Target, a DUF1795 domain-containing protein from Cyanobacteriota: MAYWSKFTYEKSTYIIDLDTISAFSSELGNKRITFWLPNSSQPIILNPQGNQEAYKQVLDYLKKTIDRNSKGSWIKINYDRKEFAIDLSRISFFACEQNGRLISFCLPDSATNIILMREGNSDDYQKILDYIKNTTGHSLL

Starting nanobody (VHH): QVQLVETGGGLVQPGGSLRLSCTASGFISLNSYITWYRQAPGKQRELVAVILLRNGAKNYTDSVRGRFTISRDNTKNMVYLQMNSLKPEDTAVYYCNVLNSDSWGQGTQVTVSS

The two are predicted to dock like this:
């Protein structure tokens, strides 16, 4: 299936299948939403005032698709003072330190690494372990 | 083999600040994770913070989040730990290391007391 959106951003018209986006982030304290185009390191950064139409479309998508858990692979985590929504089905590998003190993975369409520490992100760390076990049948630990 | 040297420790009052430095002699891959650990008397060494040199991705344990900041300067082969709002329970010998290395430096003593 697909979720096509059309909007103008920085003097260009985009037609984007939002179902292809692997992660969204929002900054705490302001309402900006960031996501990354597939196979591009270039972020789209939407300000609710300056990018009103695009912002509304993306926010509506997040509510209808991610919050309704319609795909079942999305999680929300707090990381680096931002809230991320990540489609774990798009992550190709997870790495774990040999003593289980951290898990890391890359967001496929950005230059961002997510590093979760067992002792500092225990709930989110456990979400990732559970996803891996339930989806792959393997335990990282 | 790369060697890491910790500096910047000292005696400070509660609420004070210190900046620790971790200096590398020799080559470190940008795909390396540099960690800060600490060890208080009678306790096991605990991980405090981590940074990936390539892109600066970082994280912290809950006990220091919001008070400590890890950063790097790849042009100088340095990693820093800025410690603010220090508490007596932060008293420890602090070590920096490449993640999963068995080779430890001498560390730098941080003492927080009135």
């Amino acid at each position: 299936m697909a979720y096509w959106s059309k909007f103008t951003y920085e003097k260009s018209t985009y037609i984007i299948d939002l179902d292809t986006i692997s992660a969204f982030s929002s900054e705490l304290g302001n309402k900006r939403i960031t996501f990354w185009l597939p196979n591009s390191s270039q972020p789209i950064i939407l300000n609710p005032q300056g990018n009103q139409e695009a912002y509304k479309q993306v926010l509506d998508y997040l509510k209808k698709t991610i919050d309704r858990n319609s795909k079942g692979s999305w999680i929300k985590i707090n990381y680096d003072r931002k809230e991320f929504a990540i489609d774990l089905s798009r992550i190709s590998f997870f790495a774990c330190e040999q003593n289980g003190r951290l898990i890391s993975f890359c967001l496929p369409d950005s230059a961002t690494n997510i590093i979760l520490m067992r002792e500092g992100n225990s709930d989110d760390y456990q979400k990732i372990l559970d996803y891996i076990k339930n989806t792959t049948g393997h335990s990282l630990l | 083999q790369v060697q890491l040297v910790e500096t910047g420790g000292g005696l400070v009052q509660p609420g004070g600040s210190l900046r620790l430095s971790c200096t590398a002699s020799g080559f470190i891959s940008l795909n390396s994770y540099i960690t800060w650990y600490r060890q208080a008397p009678g306790k096991q060494r605990e991980l405090v913070a981590v940074i990936l040199l390539r892109n600066g991705a970082k994280n912290y344990t809950d006990s220091v989040r919001g008070r400590f900041t890890i950063s790097r300067d790849n042009t100088k082969n340095m990693v820093y730990l800025q410690m603010n709002s220090l508490k007596p329970e932060d008293t420890a010998v602090y070590y920096c290391n490449v993640l999963n290395s068995d080779s430890w430096g001498q560390g730098t003593q941080v003492t927080v007391s009135s």

The site centers on strands of the target that present the hydrophobic Leu102, Ile115 and Met117, with Tyr79, Glu97, Arg101 and Asn113 around them. Loops add Asp80, Gln98 and the stretch from Glu119 to Asn121. The nanobody, numbered sequentially rather than by an antibody scheme, meets this surface with its three CDRs and part of its framework. Every structure and binding outcome here is a prediction from computed models, not a measurement. Each variant is compared with its parent, the best design up to that point.

Binding-wise, the variant combining N59D in CDR2 with N100Q in CDR3 is predicted to be improved. The binder's Asn59 hydrogen-bonds to the target's Ile115 backbone and Asn121, whereas Asp59 bonds to the Met117 backbone and lies against Leu116 and Met117. Gln100 trades contact with target Gln98 for a hydrogen bond to Glu97. This comparison alone cannot divide the credit, and both mutations are carried forward.

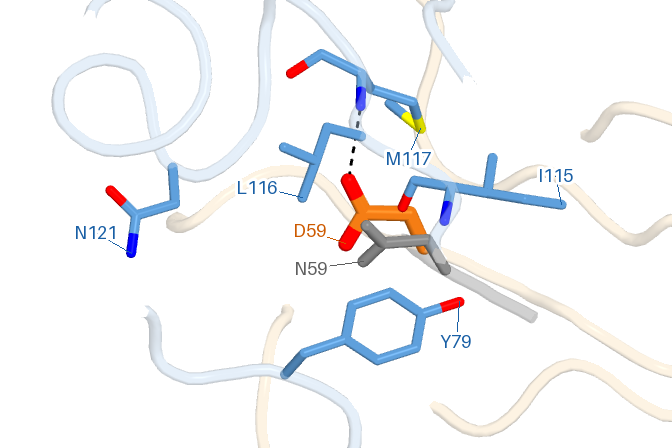
N59D near target Ile115, Met117 and Asn121, with the old side chain gray, the new one orange and target residues blue. These views use one predicted model apiece and draw its polar contacts as dashes; the text follows the consensus of the predictions, so the two can differ.

The modeled interaction between the target and the D59Y, L99R variant suffers greatly. No reliable pose emerges. Tyrosine adds bulk where Asp59 meets the target's backbone, and arginine adds length and charge where Leu99 of CDR3 rests on target Glu97 and Gln98. Either could be responsible.

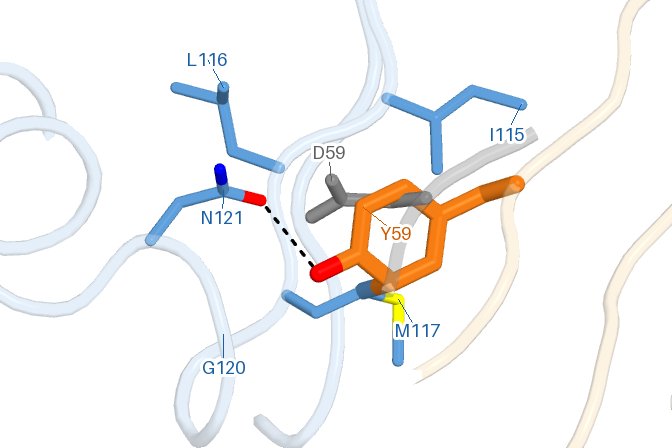
D59Y beside target Leu116, Met117 and Asn121.

The next model carries D59N alone, which appears to impair binding. Asn59 recovers its bonds to the target's Ile115 backbone and Asn121 but gives up the one to Met117. Binder Tyr33 also loses its packing on target Glu97 and Leu102, and binder Leu47 leaves target Arg101. With Gln100 held constant, aspartate is favored here, perhaps for the way it seats the neighboring residues.

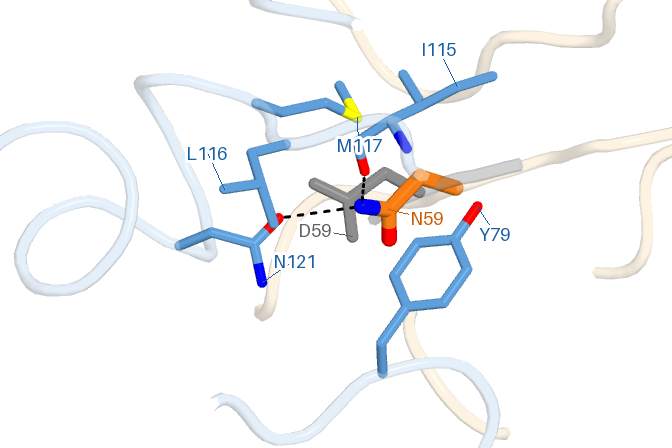
D59N beside target Tyr79, Ile115, Met117 and Asn121.

In terms of predicted binding, D59E is a step backward from the parent. Glutamate keeps the charge and touches target Ile115 and Met117, but the backbone hydrogen bond disappears, along with the same contacts of binder Tyr33 and Leu47. Negative charge is evidently not enough, and the extra methylene probably misplaces the carboxylate.

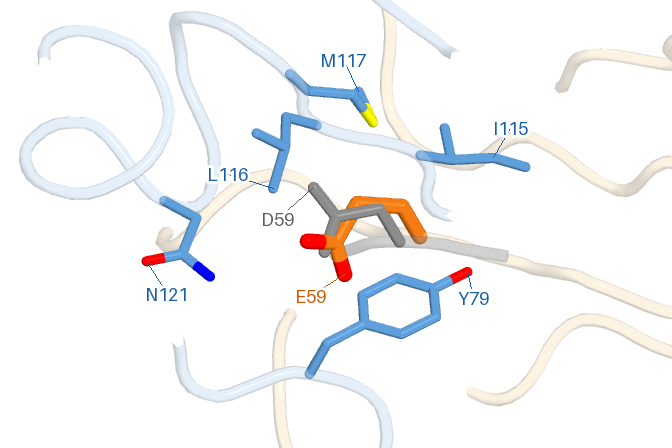
D59E beside target Ile115, Leu116 and Met117.

If D59I and L99V are made together, binding is likely to be far poorer. The model finds no convincing arrangement. Isoleucine cannot reproduce aspartate's hydrogen bond to the target's Met117 backbone, and valine has less reach than leucine toward target Glu97 and Gln98. Their separate effects remain unknown.

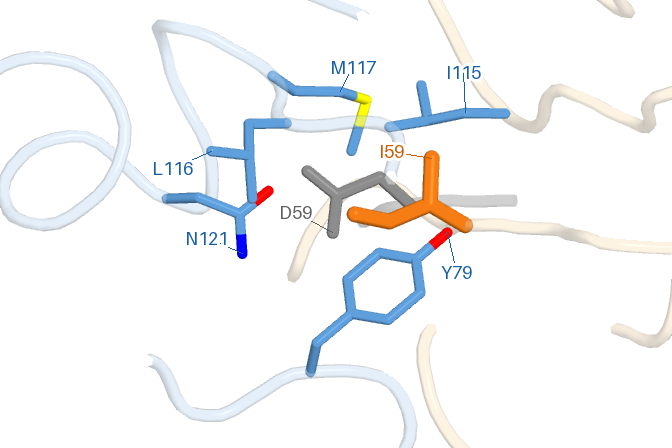
D59I beside target Ile115, Leu116 and Met117.

For L99F, predicted binding is much lower. The complex has no dependable pose, and this time position 99 alone is responsible. Phenylalanine is hydrophobic like leucine, but its broad, rigid ring may not fit the space beside target Glu97 and Gln98.

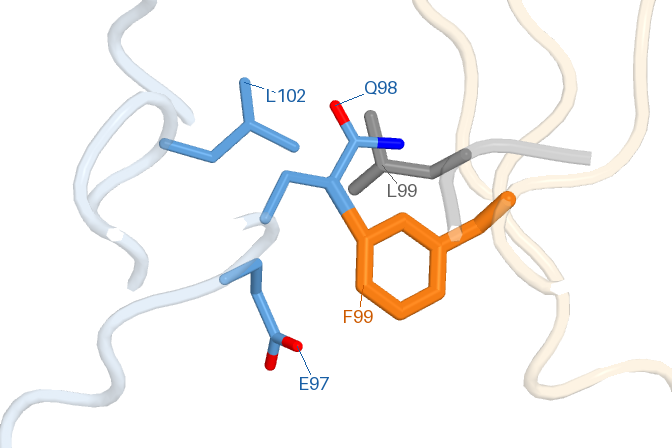
L99F beside target Glu97, Gln98 and Leu102.

The V50Y variant, altered in CDR2, is greatly improved in predicted binding. Val50 makes only packing contacts, with target Leu102 and Met117. Tyr50 lies against Ile115 and Met117 and hydrogen-bonds to their backbone and to Asn121. The pose shifts: binder Tyr33 now bonds to target Glu97, binder Tyr37 bonds to target Glu119, and Asp59 leaves the Met117 backbone for that of Asp80. The ring plausibly fills space that valine cannot, and this variant becomes the parent.

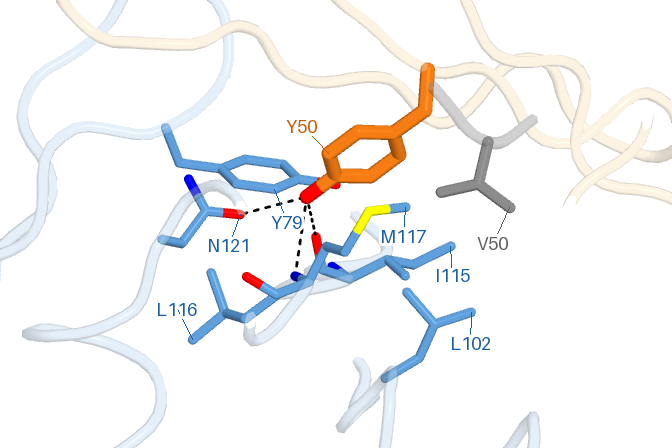
V50Y among target Leu102, Ile115, Met117 and Asn121.

The interaction between the target and the Y50E variant is expected to suffer badly. No credible pose remains. Glutamate can accept hydrogen bonds, but it removes the aromatic surface and would put a charge against target Ile115 and Met117, where shedding its water is probably costly.

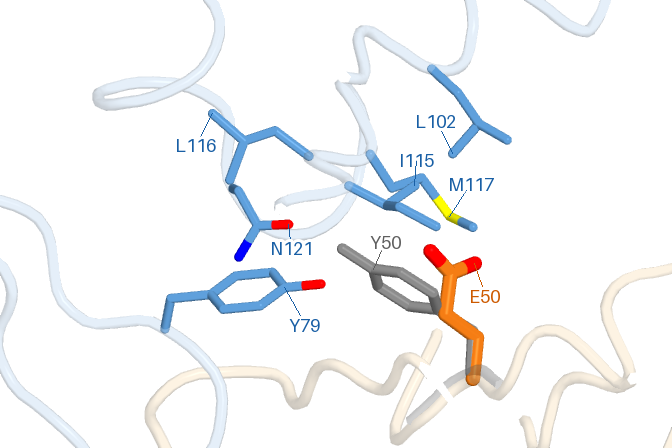
Y50E, laid onto the parent's pose, near target Ile115, Met117 and Asn121.

What is modeled next is Q100N, and it appears to leave binding essentially unaffected. In the shifted pose, Gln100 hydrogen-bonds to the target's Gln98 backbone and Arg101, and the shorter asparagine reaches both as well. Either amide seems to serve, and the parent keeps Gln100.

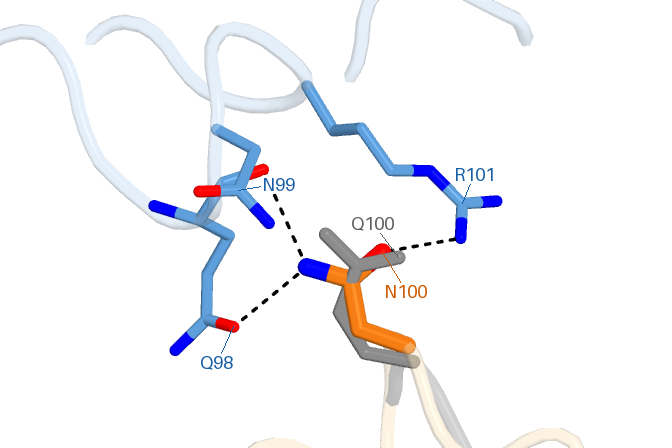
Q100N beside target Gln98 and Arg101.

In terms of computed binding, D59W is a long step backward. Asp59 now sits against target Tyr79, bonding to the Asp80 backbone and Asn121. Tryptophan yields no trustworthy pose, which suggests that this polar niche has no room for an indole.

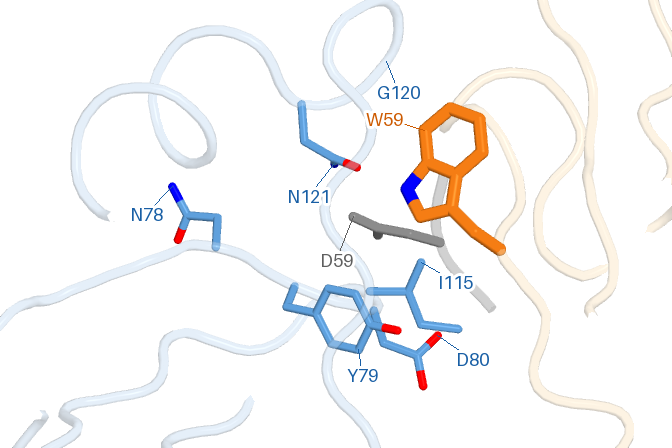
D59W among target Tyr79, Asp80 and Asn121.

If Y33D is made in CDR1, binding is likely to be much poorer. Tyr33 covers target Leu102 and Ile115 while hydrogen-bonding to Glu97, and with aspartate the model cannot settle on a pose. The likely trouble is a carboxylate placed near both a hydrophobic patch and another acid.

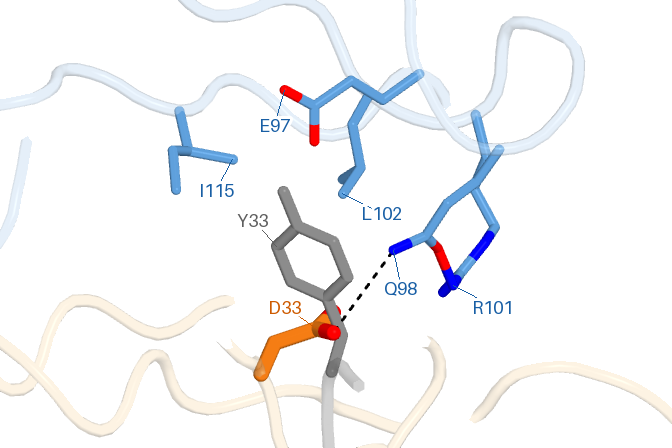
Y33D near target Glu97, Leu102 and Ile115.

For L52I in CDR2, modeled binding is far lower. Leu52 rests on target Ile115, and its isomer gives no reliable complex. Branching closer to the backbone may disturb the packing or the loop's shape, though that modest contact does not explain so large a loss.

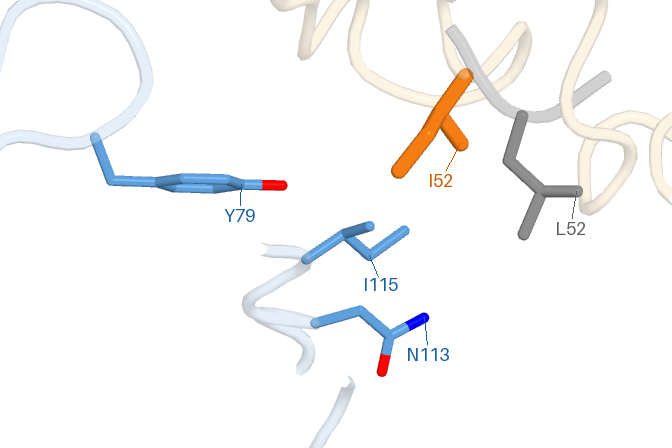
L52I near target Asn113 and Ile115.

Binding-wise, the N55D variant is predicted to be about the same. Asn55, in CDR2, hydrogen-bonds to target Asn113, while aspartate only grazes it. That bond appears to contribute little, and the mutation is not retained.

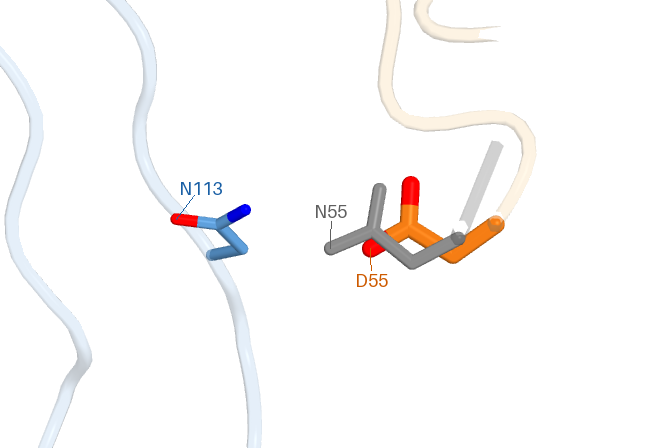
N55D beside target Asn113.

The computed interaction between the target and the L52V variant suffers severely. Again no convincing pose is found. Valine has less reach toward target Ile115 and shares isoleucine's branch at the beta carbon, so the two results suggest that leucine's shape matters beyond its hydrophobicity.

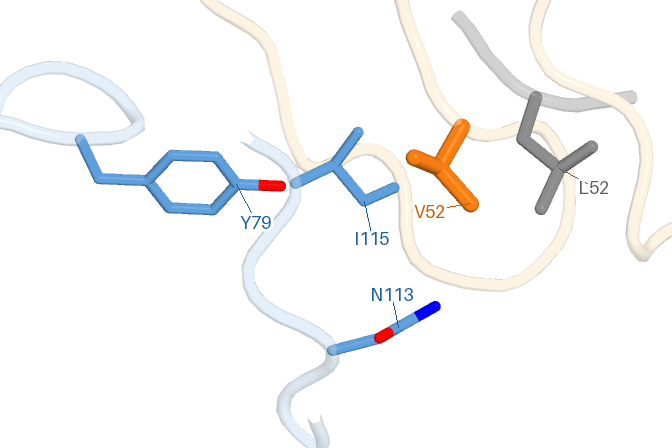
L52V near target Asn113 and Ile115.

With Y50F in the model, binding appears largely unaffected. Phenylalanine keeps the packing on target Ile115 and Met117 but makes none of tyrosine's hydrogen bonds. The advantage over valine therefore seems to come mainly from the ring, with the hydroxyl dispensable. Tyr50 stays in the parent.

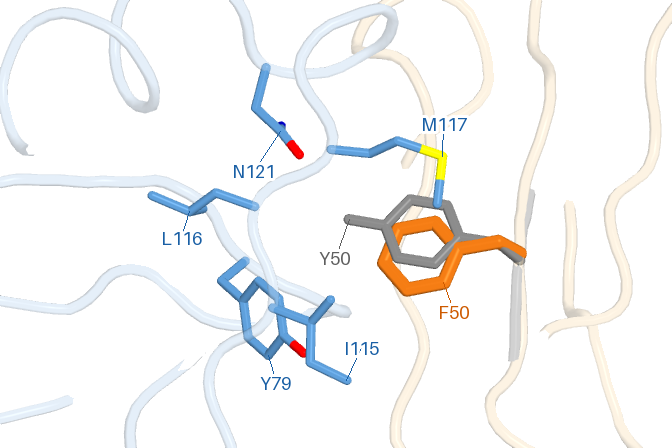
Y50F against target Ile115 and Met117, near Asn121.

In terms of predicted binding, D59N, now made alongside Tyr50, is an improvement over the parent. Asparagine keeps aspartate's contacts with target Tyr79, the Asp80 backbone and Asn121. Nearby, the backbone of binder Tyr60 gains a bond to Asn121 and binder Thr61 meets target Gly120, although Gln100 loses its hydrogen bonds. A neutral amide may be easier to accommodate next to the acidic Asp80. The mutation that was unfavorable before the pose shifted is now carried forward.

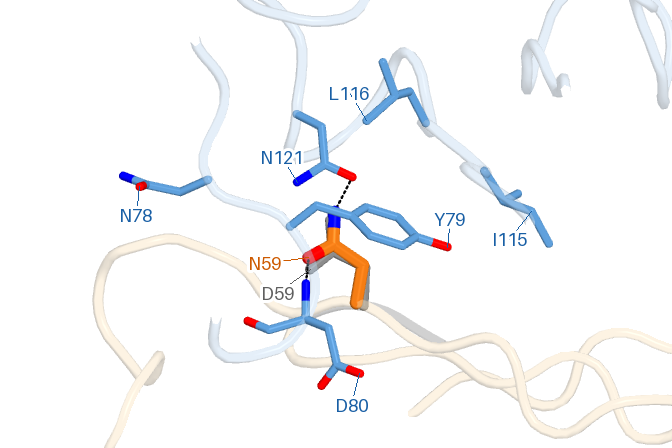
D59N among target Tyr79, Asp80 and Asn121.

If S32N is made in CDR1, binding is likely to be comparable. Neither serine nor asparagine makes a lasting contact with the target, so the exchange has little to act on, and Ser32 remains.

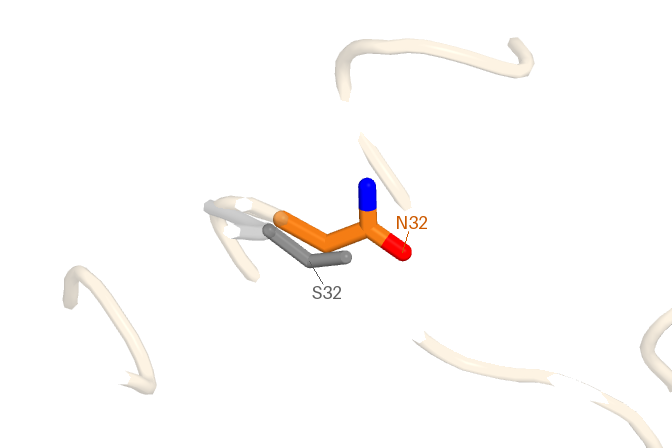
S32N, with no target residue close enough to be drawn.

For Y33I, predicted binding is roughly steady. Isoleucine loses the hydrogen bond to target Glu97 and only brushes Leu102 and Ile115, so the contacts do not account for the tolerance. Taken with Y33D, the result suggests that the harm there comes from aspartate's charge or polarity more than from losing the ring. Tyr33 is kept.

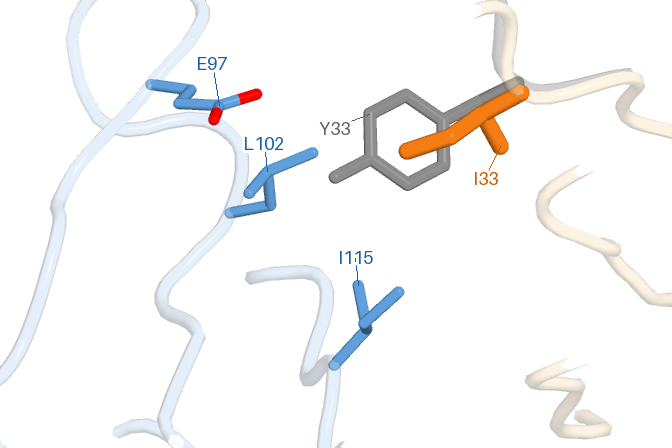
Y33I near target Glu97, Leu102 and Ile115.

The best design overall carries V50Y and N100Q, with position 59 back at its original asparagine. Its interface is modeled with confidence, and its predicted binding is far better than that of the starting nanobody.

Final sequence: QVQLVETGGGLVQPGGSLRLSCTASGFISLNSYITWYRQAPGKQRELVAYILLRNGAKNYTDSVRGRFTISRDNTKNMVYLQMNSLKPEDTAVYYCNVLQSDSWGQGTQVTVSS

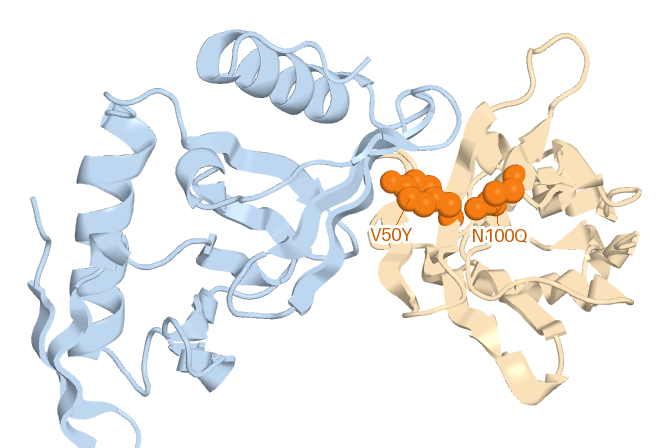
The final complex, with the target pale blue, the binder pale orange and the side chains that differ from the start as orange spheres.

The predictions favor, above all, an aromatic ring at binder position 50, laid against the target's Ile115 and Met117. Tyrosine and phenylalanine serve about equally. Leucine is preferred at 52, on target Ile115, and at 99, which in the final pose touches target Gln98, Arg101, Leu102 and Met117. Position 33 accepts tyrosine or isoleucine beside target Leu102 and Ile115.

Around this hydrophobic center, the models favor a small polar residue at binder position 59. With Tyr50 present, that is asparagine, bonding to the target's Asp80 backbone and Asn121, but the choice between amide and acid depends on the pose. The framework extends the final interface, with Tyr37 bonding to target Arg101 and Glu119 and the backbone near Gly66 to target Arg81, although no variant tests these contacts. Positions 32, 55 and 100 tolerate the conservative exchanges tried.

The changes the predictions disfavor are acids at binder positions 33 and 50, beta-branched residues at 52, phenylalanine at 99, and glutamate or a ring as large as tryptophan's at 59.